# Tuning a minibinder for a bacterial lipid-modifying enzyme, one step at a time

The target is cyclopropane-fatty-acyl-phospholipid synthase from Clostridiaceae; the sequence shown may be one domain of it.

Target sequence: MDKMKDFFNNLAEDWDNHSKGDPEKMERIFKTAELKDNSKILDIACGTGVLEEFLLKHNPHSILAVDLSEKMIEKAKSKYKDPKITFLCENVFNLKNEKFDFIIVYNAFPHFLEPQKFIEHISTLLNENGQFVICHGMGRKHLNDHHKRTANEISLGLKPASEVAELISSHFNIKSVIEEEHIYIVYGTKK

Starting binder, 64 residues: MSELNVELRFYPDEDRVSALLEIDGRYFIFEASKEEYGGSEEGAIRSLFRKALRMVRIQERQKQ

Folding the sequences together gives this model.
């Protein structure tokens, strides 16, 4: 039961805004991932659009935000009216011959049950030197403890960031890896 | 054979250990809870060292 106490304490965080997105965490993620002005951005598994208000601050060329859930996309569209953002209810594997400069997966990587196929597909969606970042707003231990308590069997669990970096290194040059109690980042550029 | 300039620093604290790994000007940061290793600082450090070695191997492959 001590682990449950730790789980709730970390989830409740003193400045707790993790579900809406913590501005300091978002800026650390974008800085680590070297997000550039005028980027054509793909937000994979965007949910209700947690990232979009923060991505807009970096003067994107465009943002395509995709999610499998129609309900999530409907909610995201109701929150954002910026013409730079397109929300699409779609399977990311149906995106073909499109090229992006920056692709981000936030709080969603463990739900891709065929990670090697996913990484191969992401590589096809990136321009030369395109940027790919896998990140989470909480650490691996906290996320995996949550999944165990909820008995969520549709998730692979979040692997150590060093192992995910090794997995993607077949298609990406690894530029940074950060795994701390409250943040998880794997960042690389297309080979 | 190309060389990698590698620096690994450990920062023990009361309940965790942090590791800062620098390879050719790039930074990799890992933390390990001592609780996960029975309160063992050594166990936490060994875990971080394994993660650091993985990064070194990845960076070595990326150079050649």
């Amino acid at each position: 039961m001590d682990k449950m106490k730790d789980f709730f304490n970390n989830l409740a965080e003193d400045w707790d805004n993790h579900s809406k997105g913590d501005p300091e965490k978002m800026e650390r993620i974008f800085k680590t991932a070297e997000l550039k002005d005028n980027s054509k951005i793909l937000d994979i598994a965007c949910g209700t659009g947690v990232l979009e208000e923060f991505l807009l601050k970096h003067n994107p060329h465009s943002i395509l935000a995709v999610d499998l859930s129609e309900k999530m996309i409907e909610k995201a569209k109701s929150k954002y009216k910026d013409p730079k953002i397109t929300f699409l209810c779609e399977n990311v594997f149906n995106l073909k011959n499109e090229k992006f400069d920056f692709i981000i997966v936030y709080n969603a990587f463990p739900h891709f049950l065929e990670p090697q196929k996913f990484i191969e597909h992401i590589s096809t969606l990136l321009n030369e030197n395109g940027q790919f970042v896998i990140c989470h707003g909480m650490g691996r231990k906290h996320l995996n403890d949550h999944h165990k308590r909820t008995a969520n069997e549709i998730s692979l669990g979040l692997k150590p960031a060093s192992e995910v970096a090794e997995l993607i290194s077949s298609h990406f040059n690894i530029k940074s890896v950060i795994e701390e109690e409250h943040i998880y980042i794997v960042y690389g550029t297309k080979k | 054979m190309s060389e990698l300039n590698v620096e690994l620093r450990f920062y023990p604290d009361e309940d965790r250990v942090s590791a800062l790994l620098e390879i050719d000007g790039r930074y990799f940061i890992f933390e390990a809870s001592k609780e996960e290793y029975g309160g063992s600082e050594e166990g936490a450090i060994r875990s971080l060292f394994r993660k650091a070695l993985r990064m070194v191997r990845i960076q070595e492959r990326q150079k050649q």

Every structure and every outcome below is a prediction model's view of the interface, not a laboratory measurement.

## Step 1: Glu36 to Asp and Gln62 to Asp

What happens when two binder residues, Glu36 in a loop and Gln62 late in the helix, both become Asp?

Prediction: the pair ranks worse than the parent, meaning the best design so far, which here is the starting one. The parent stays. Glu36 has no steady contact with the target. Gln62 packs on the target's Asn173 and Ile174, and its side chain hydrogen-bonds to the backbone of Ile174. The model gives no reliable placement for the new version, so the fate of those contacts is unknown. One possible reason is that Asp, shorter and negatively charged, is a poor stand-in for neutral Gln at position 62.

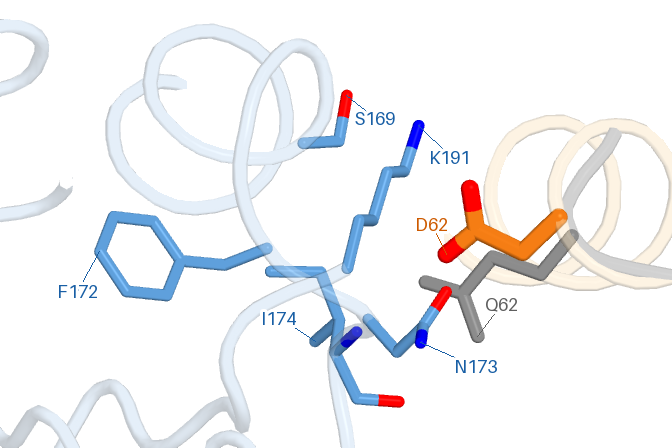
Gln62 to Asp, laid onto the earlier design's pose, with the old side chain in gray, the new one in orange and target residues including Asn173 and Ile174 in blue. Dashes in these pictures mark polar contacts in a single prediction; the discussion ignores those that don't recur across predictions.

## Step 2: Arg16 to His and Phe28 to Leu

Can the binder's strands accept His in place of Arg16 and Leu in place of Phe28?

Prediction: computed binding goes down, and the parent is kept. In the parent, Arg16 forms a salt bridge with the target's Glu181, while Phe28 lies against Lys175, Ser176 and Val177. The variant's pose is too uncertain to show what replaces these contacts. Leu is still hydrophobic but lacks the aromatic ring, and His usually carries less positive charge than Arg. Either change could contribute, and the step cannot separate them.

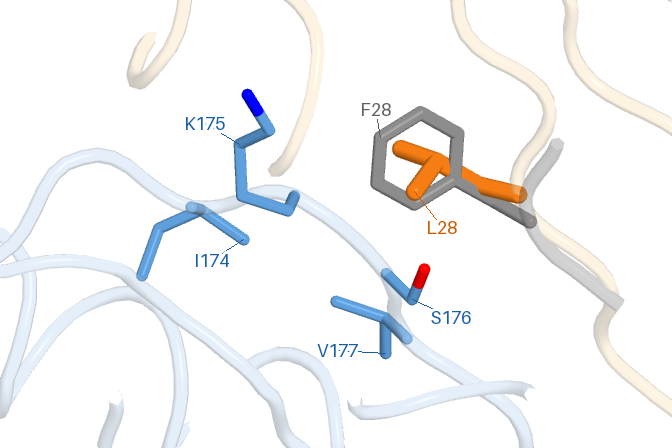
Phe28 to Leu, near the target's Lys175, Ser176 and Val177.

## Step 3: Glu36 to Arg

Does reversing the charge at loop position 36, from Glu to Arg, help or hurt?

Prediction: the substitution ranks worse, so Glu36 remains. Glu36 makes no steady contact in the parent, and the model is unsure how the Arg version sits, so contacts alone do not explain the loss. The target's Arg140 and Lys141 are close to this loop, however, and a likely inference is that another positive charge is unwelcome beside them.

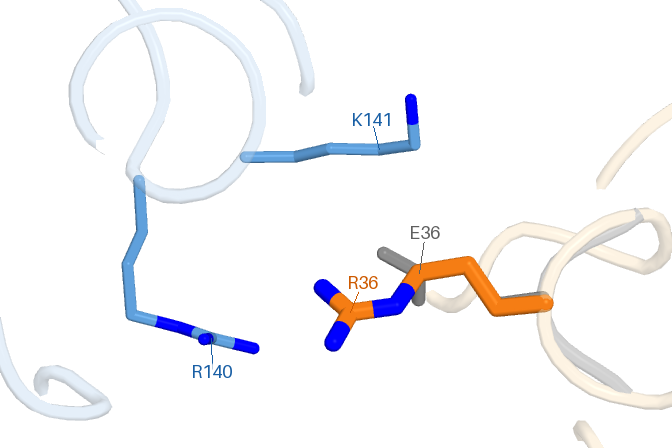
Glu36 to Arg, laid onto the earlier design's pose, near the target's Arg140 and Lys141.

## Step 4: Arg26 to Leu and Ile58 to Glu

What if strand residue Arg26 becomes hydrophobic Leu while helix residue Ile58 becomes charged Glu?

Prediction: a loss, with neither substitution carried forward. Arg26 packs against the target's Lys175 despite their matching charges. Ile58 rests on Ala165, Glu166 and Ile174. No dependable new pose emerges, but Glu at position 58 would probably suffer twice, putting a charge where a hydrophobic side chain was packed and placing it near the negative Glu166. The effect of Leu26 stays hidden behind its partner.

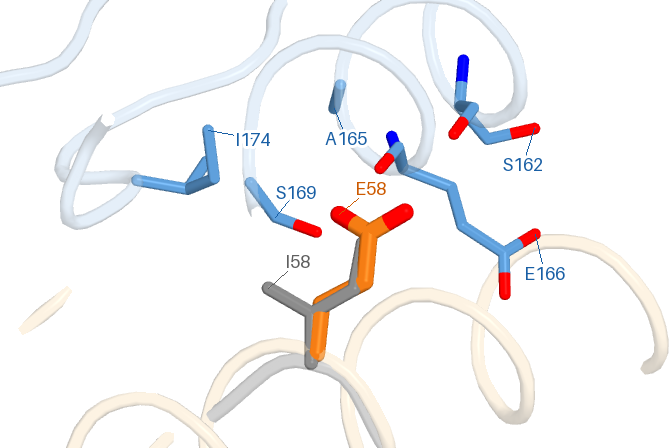
Ile58 to Glu, laid onto the earlier design's pose, near the target's Ala165, Glu166 and Ile174.

## Step 5: Ile29 to Gln and Phe30 to Tyr

How do two neighbors in the binder's third strand fare with more polar side chains, Gln29 and Tyr30?

Prediction: the double substitution ranks lower than the parent, which is retained. Ile29 pairs backbone to backbone with the target's Val177 and Glu179, and its side chain packs on Ile178 and Glu180. Phe30 packs on Val177. The model cannot place the variant with confidence. Added polarity at positions that make hydrophobic contacts may be the cause, though the step does not show which residue matters more.

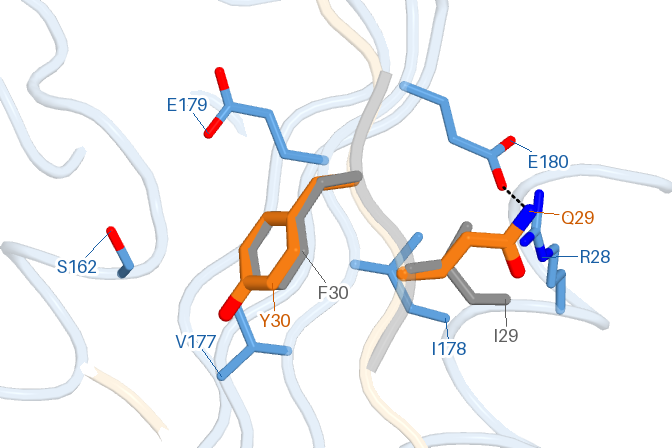
Ile29 to Gln and Phe30 to Tyr, near the target's Val177, Ile178 and Glu180.

## Step 6: Tyr27 to Thr

Also in the third strand, what does exchanging the large aromatic Tyr27 for the smaller Thr do?

Prediction: this ranks far better, and Thr27 becomes part of the new parent. The residue's own listed contact is unchanged: its backbone hydrogen-bonds to the target's Ser176 before and after. The differences lie nearby. Phe30 now packs on Ser162, and Arg26 is no longer listed as a like charge close to Lys175, while Arg54 gives up a hydrogen bond to Ser162. The new Phe30 contact may help, but these shifts do not fully explain so large a gain.

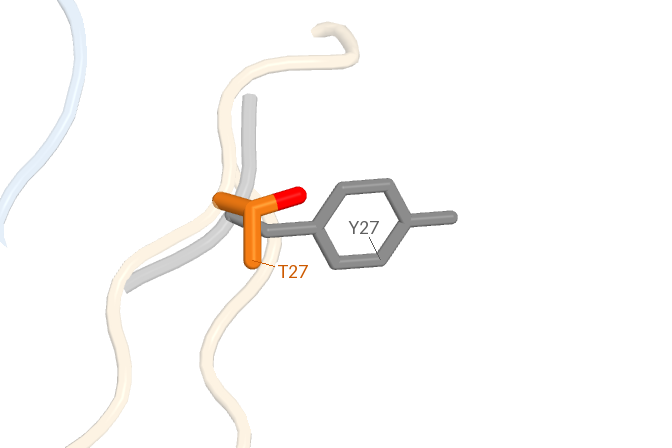
Tyr27 to Thr, with no target residue close enough to be drawn.

## Step 7: Arg16 to Asn and Lys51 to Gln

Starting from the Thr27 parent, can two positive residues, Arg16 in a strand and Lys51 in the helix, be made neutral?

Prediction: worse than the parent, so both positive residues stay. Asn16 has only a marginal contact with the target's Glu181, where Arg16 had a salt bridge. Gln51 still packs on Ser162 and no longer puts a positive charge near Arg140. Arg54 even regains a hydrogen bond to Ser162. Losing the charge pairing at position 16 is the most plausible reason, but the two substitutions were made together.

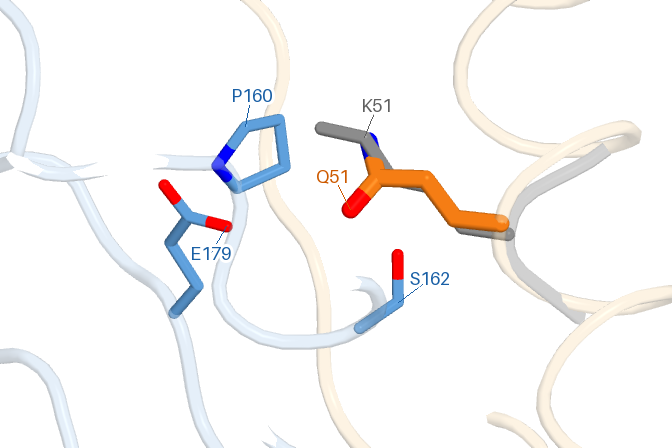
Lys51 to Gln, near the target's Ser162 and Glu179.

## Step 8: Phe28 to Ala

With Phe28 cut back to Ala and nothing else altered, how does the design rank?

Prediction: lower, and Phe28 is kept. Phe28 covers the target's Lys175, Ser176 and Val177, whereas Ala28 reaches only Val177. Thr27 picks up backbone pairing with Lys175 and Val177, yet the design still loses ground. Lys51 and Gln62 also give up packing, on Ser162 and Ile174 respectively. The simplest inference is size: Ala is too small to replace the surface that Phe covers.

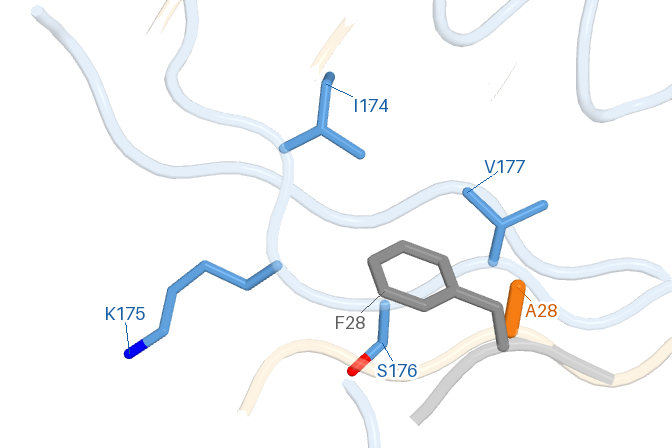
Phe28 to Ala, near the target's Lys175, Ser176 and Val177.

## Step 9: Ile29 to Tyr

Would a larger aromatic side chain, Tyr, work in place of Ile29?

Prediction: it ranks far worse, and Ile29 stays. Surprisingly, the listed contacts at this position do not change: Tyr29 keeps the backbone pairing with the target's Val177 and Glu179 and still packs on Ile178 and Glu180. Elsewhere, Arg16 loses its salt bridge with Glu181, while Arg54 gains a hydrogen bond to Ser162. The contacts do not account for a drop this large.

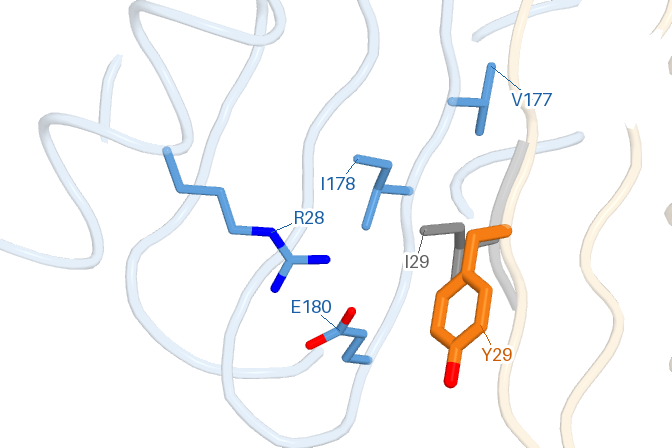
Ile29 to Tyr, near the target's Val177, Ile178 and Glu180.

## Step 10: Thr27 to Ala

Position 27 returns, this time trimmed from Thr to Ala. Does the smaller side chain suit it?

Prediction: a loss relative to the parent, which keeps Thr27. The backbone hydrogen bond to the target's Ser176 survives, as expected for a contact that does not use the side chain. What disappears is Phe30's packing on Ser162, the same contact that appeared when Thr replaced Tyr. That contact may therefore be part of what Thr27 supports, although the link is only an inference.

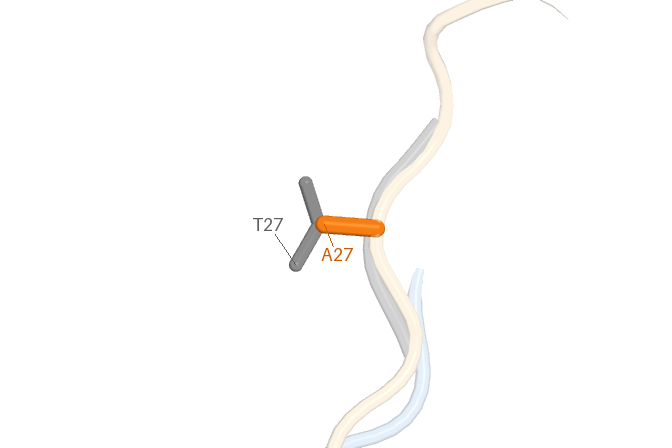
Thr27 to Ala, with no target residue close enough to be drawn.

## Step 11: Ser18 to Arg and Arg26 to Asn

What if a positive charge is added at strand position 18, while the one at position 26, in the next strand, is replaced by neutral Asn?

Prediction: the pair ranks better, and both substitutions join the parent. Ser18 had no steady contact; Arg18 forms a salt bridge with the target's Glu180, though it also sits near the positive Arg28. Asn26 still packs on Lys175, now without a matching charge. Thr27 adds backbone pairing with Val177, and Lys51 is no longer close to Arg140. The new salt bridge is a plausible contributor, but the gain belongs to the pair.

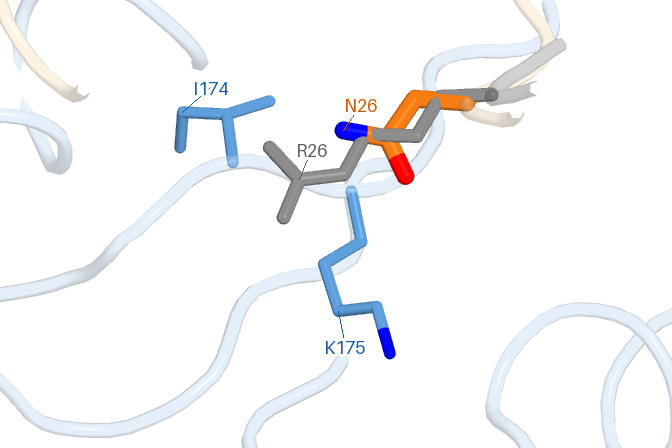
Arg26 to Asn, near the target's Ile174 and Lys175.

## Step 12: Arg16 to Val and Glu36 to Asp

Can Arg16 give way to hydrophobic Val if loop residue Glu36 becomes Asp at the same time?

Prediction: about level with the parent, so neither substitution is adopted. Val16 has no steady contact and the salt bridge with the target's Glu181 is gone. Asp36, however, forms a salt bridge with Lys141. One charge pair may be compensating for the other, but without the single substitutions that remains a guess.

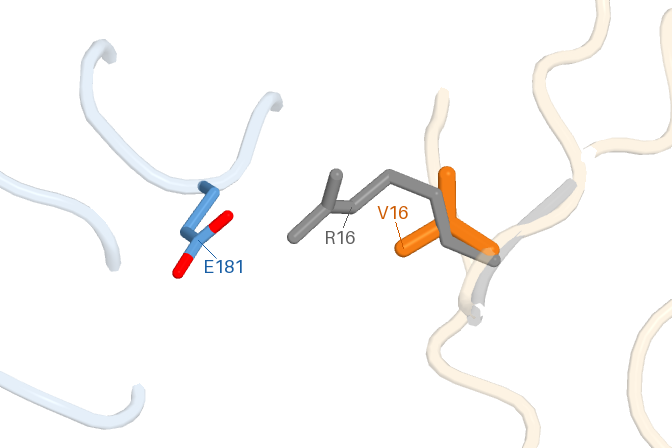
Arg16 to Val, near the target's Glu181.

## Step 13: Arg18 to His and Gln62 to Ala

How does the parent respond when Arg18 becomes His and Gln62 becomes Ala?

Prediction: computed binding goes down, and the parent is unchanged. His18 has no steady contact, so the salt bridge with the target's Glu180 is lost. Ala62 only grazes Asn173, without the packing on Ile174 or the hydrogen bond to its backbone. Met55 gains packing on Ala165, but the design ranks lower all the same. Ala cannot make a side-chain hydrogen bond, a likely part of the loss, though His18 may share in it.

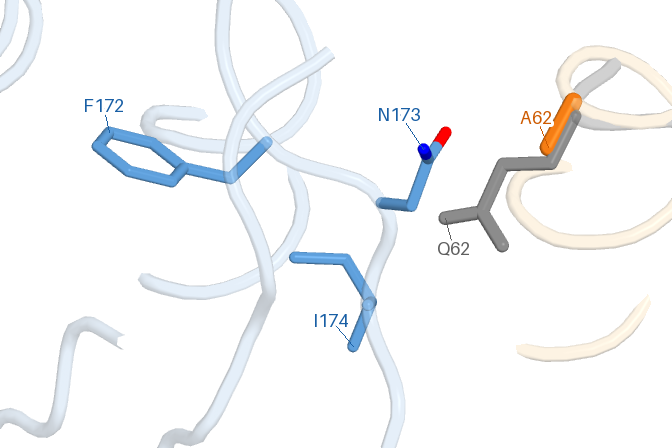
Gln62 to Ala, near the target's Asn173 and Ile174.

## Step 14: Glu31 to Arg and Met55 to Trp

What follows from reversing the charge at strand residue Glu31 and enlarging helix residue Met55 to Trp?

Prediction: far worse, and the parent holds. Glu31 pairs through its backbone with the target's Glu179, packs on Glu180, and uses its side chain to hydrogen-bond to the backbone of Glu181. Met55 packs on Ser162 and Val177. The variant has no trustworthy pose, so the cause is open. Trp may simply be too bulky for Met's place, but Arg31 could be equally responsible.

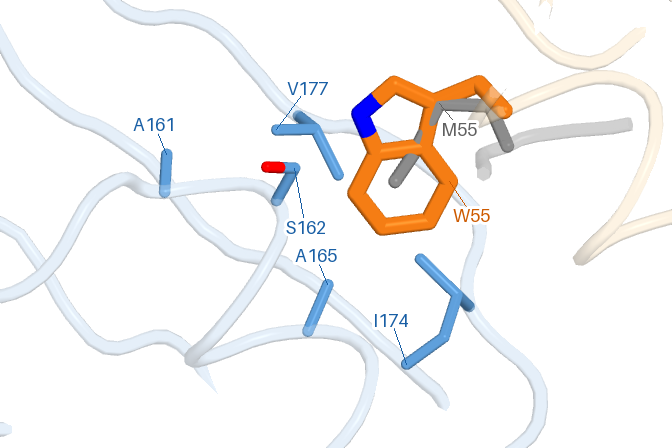
Met55 to Trp, near the target's Ser162, Ala165 and Val177.

## Step 15: Gln62 to Val

Finally, does Val work at position 62 when it is the only substitution?

Prediction: it ranks far worse, and Gln62 stays. Val62 makes only slight contact with the target's Asn173, losing both the packing on Ile174 and the hydrogen bond to its backbone. Arg16 also loses its salt bridge with Glu181. Val's nonpolar side chain cannot hydrogen-bond, which probably explains part of the drop.

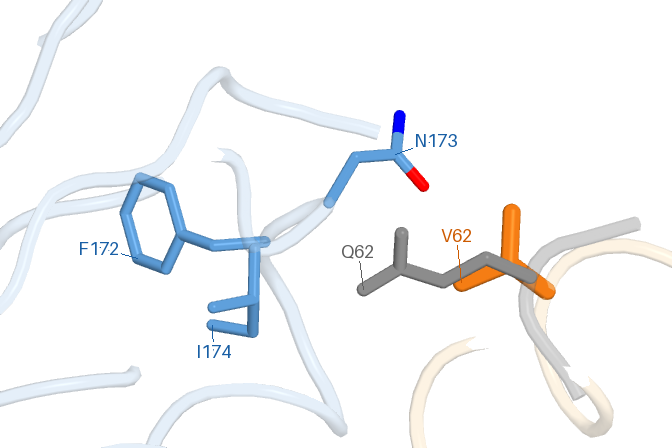
Gln62 to Val, near the target's Asn173 and Ile174.

## The overall best

The best design is the parent set at step 11, with Arg18, Asn26 and Thr27. It ranks far better than the starting design.

Final binder: MSELNVELRFYPDEDRVRALLEIDGNTFIFEASKEEYGGSEEGAIRSLFRKALRMVRIQERQKQ

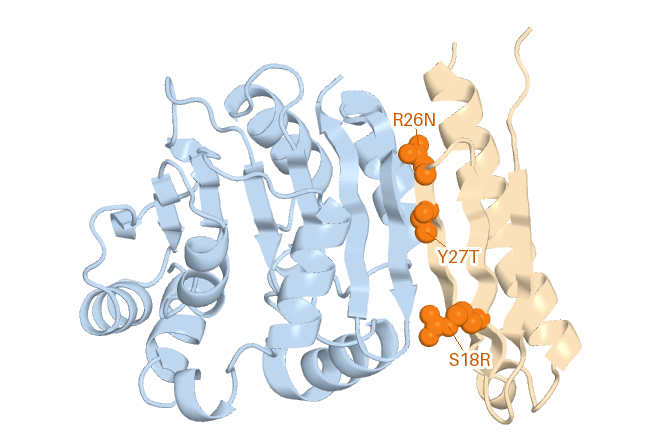
The whole final complex, with the target in pale blue, the binder in pale orange and the side chains that differ from the start as orange spheres.

## What this target wants from a binder

The predictions favor a binder strand that pairs with the target strand around Ser176 to Glu179, backed by a helix over Ser162 to Glu166 and Ile174.

In the strand, they favor a large aromatic at 28, where Ala alone ranks worse, and Ile at 29, where Tyr alone ranks far worse. Thr at 27 outranks both Tyr and Ala. Phe30 and Glu31 are best left alone, though their replacements were only tried in pairs.

In the helix, Gln62 is the clearest requirement: a side chain that both packs and hydrogen-bonds to the backbone of Ile174. Val alone ranks far worse there, and Ala and Asp also lost in pairs. Hydrophobic side chains at 55 and 58 fit their surroundings, but that evidence too comes from pairs.

Charge should complement the target. Arg18 facing Glu180 and Arg61 facing Glu166 fit this pattern, although Arg61 was never varied. Arg16 is less certain, since Val there, paired with Asp36, roughly broke even. The predictions advise against a positive residue at 36, near Arg140 and Lys141, and suggest caution with negative charge near Glu166.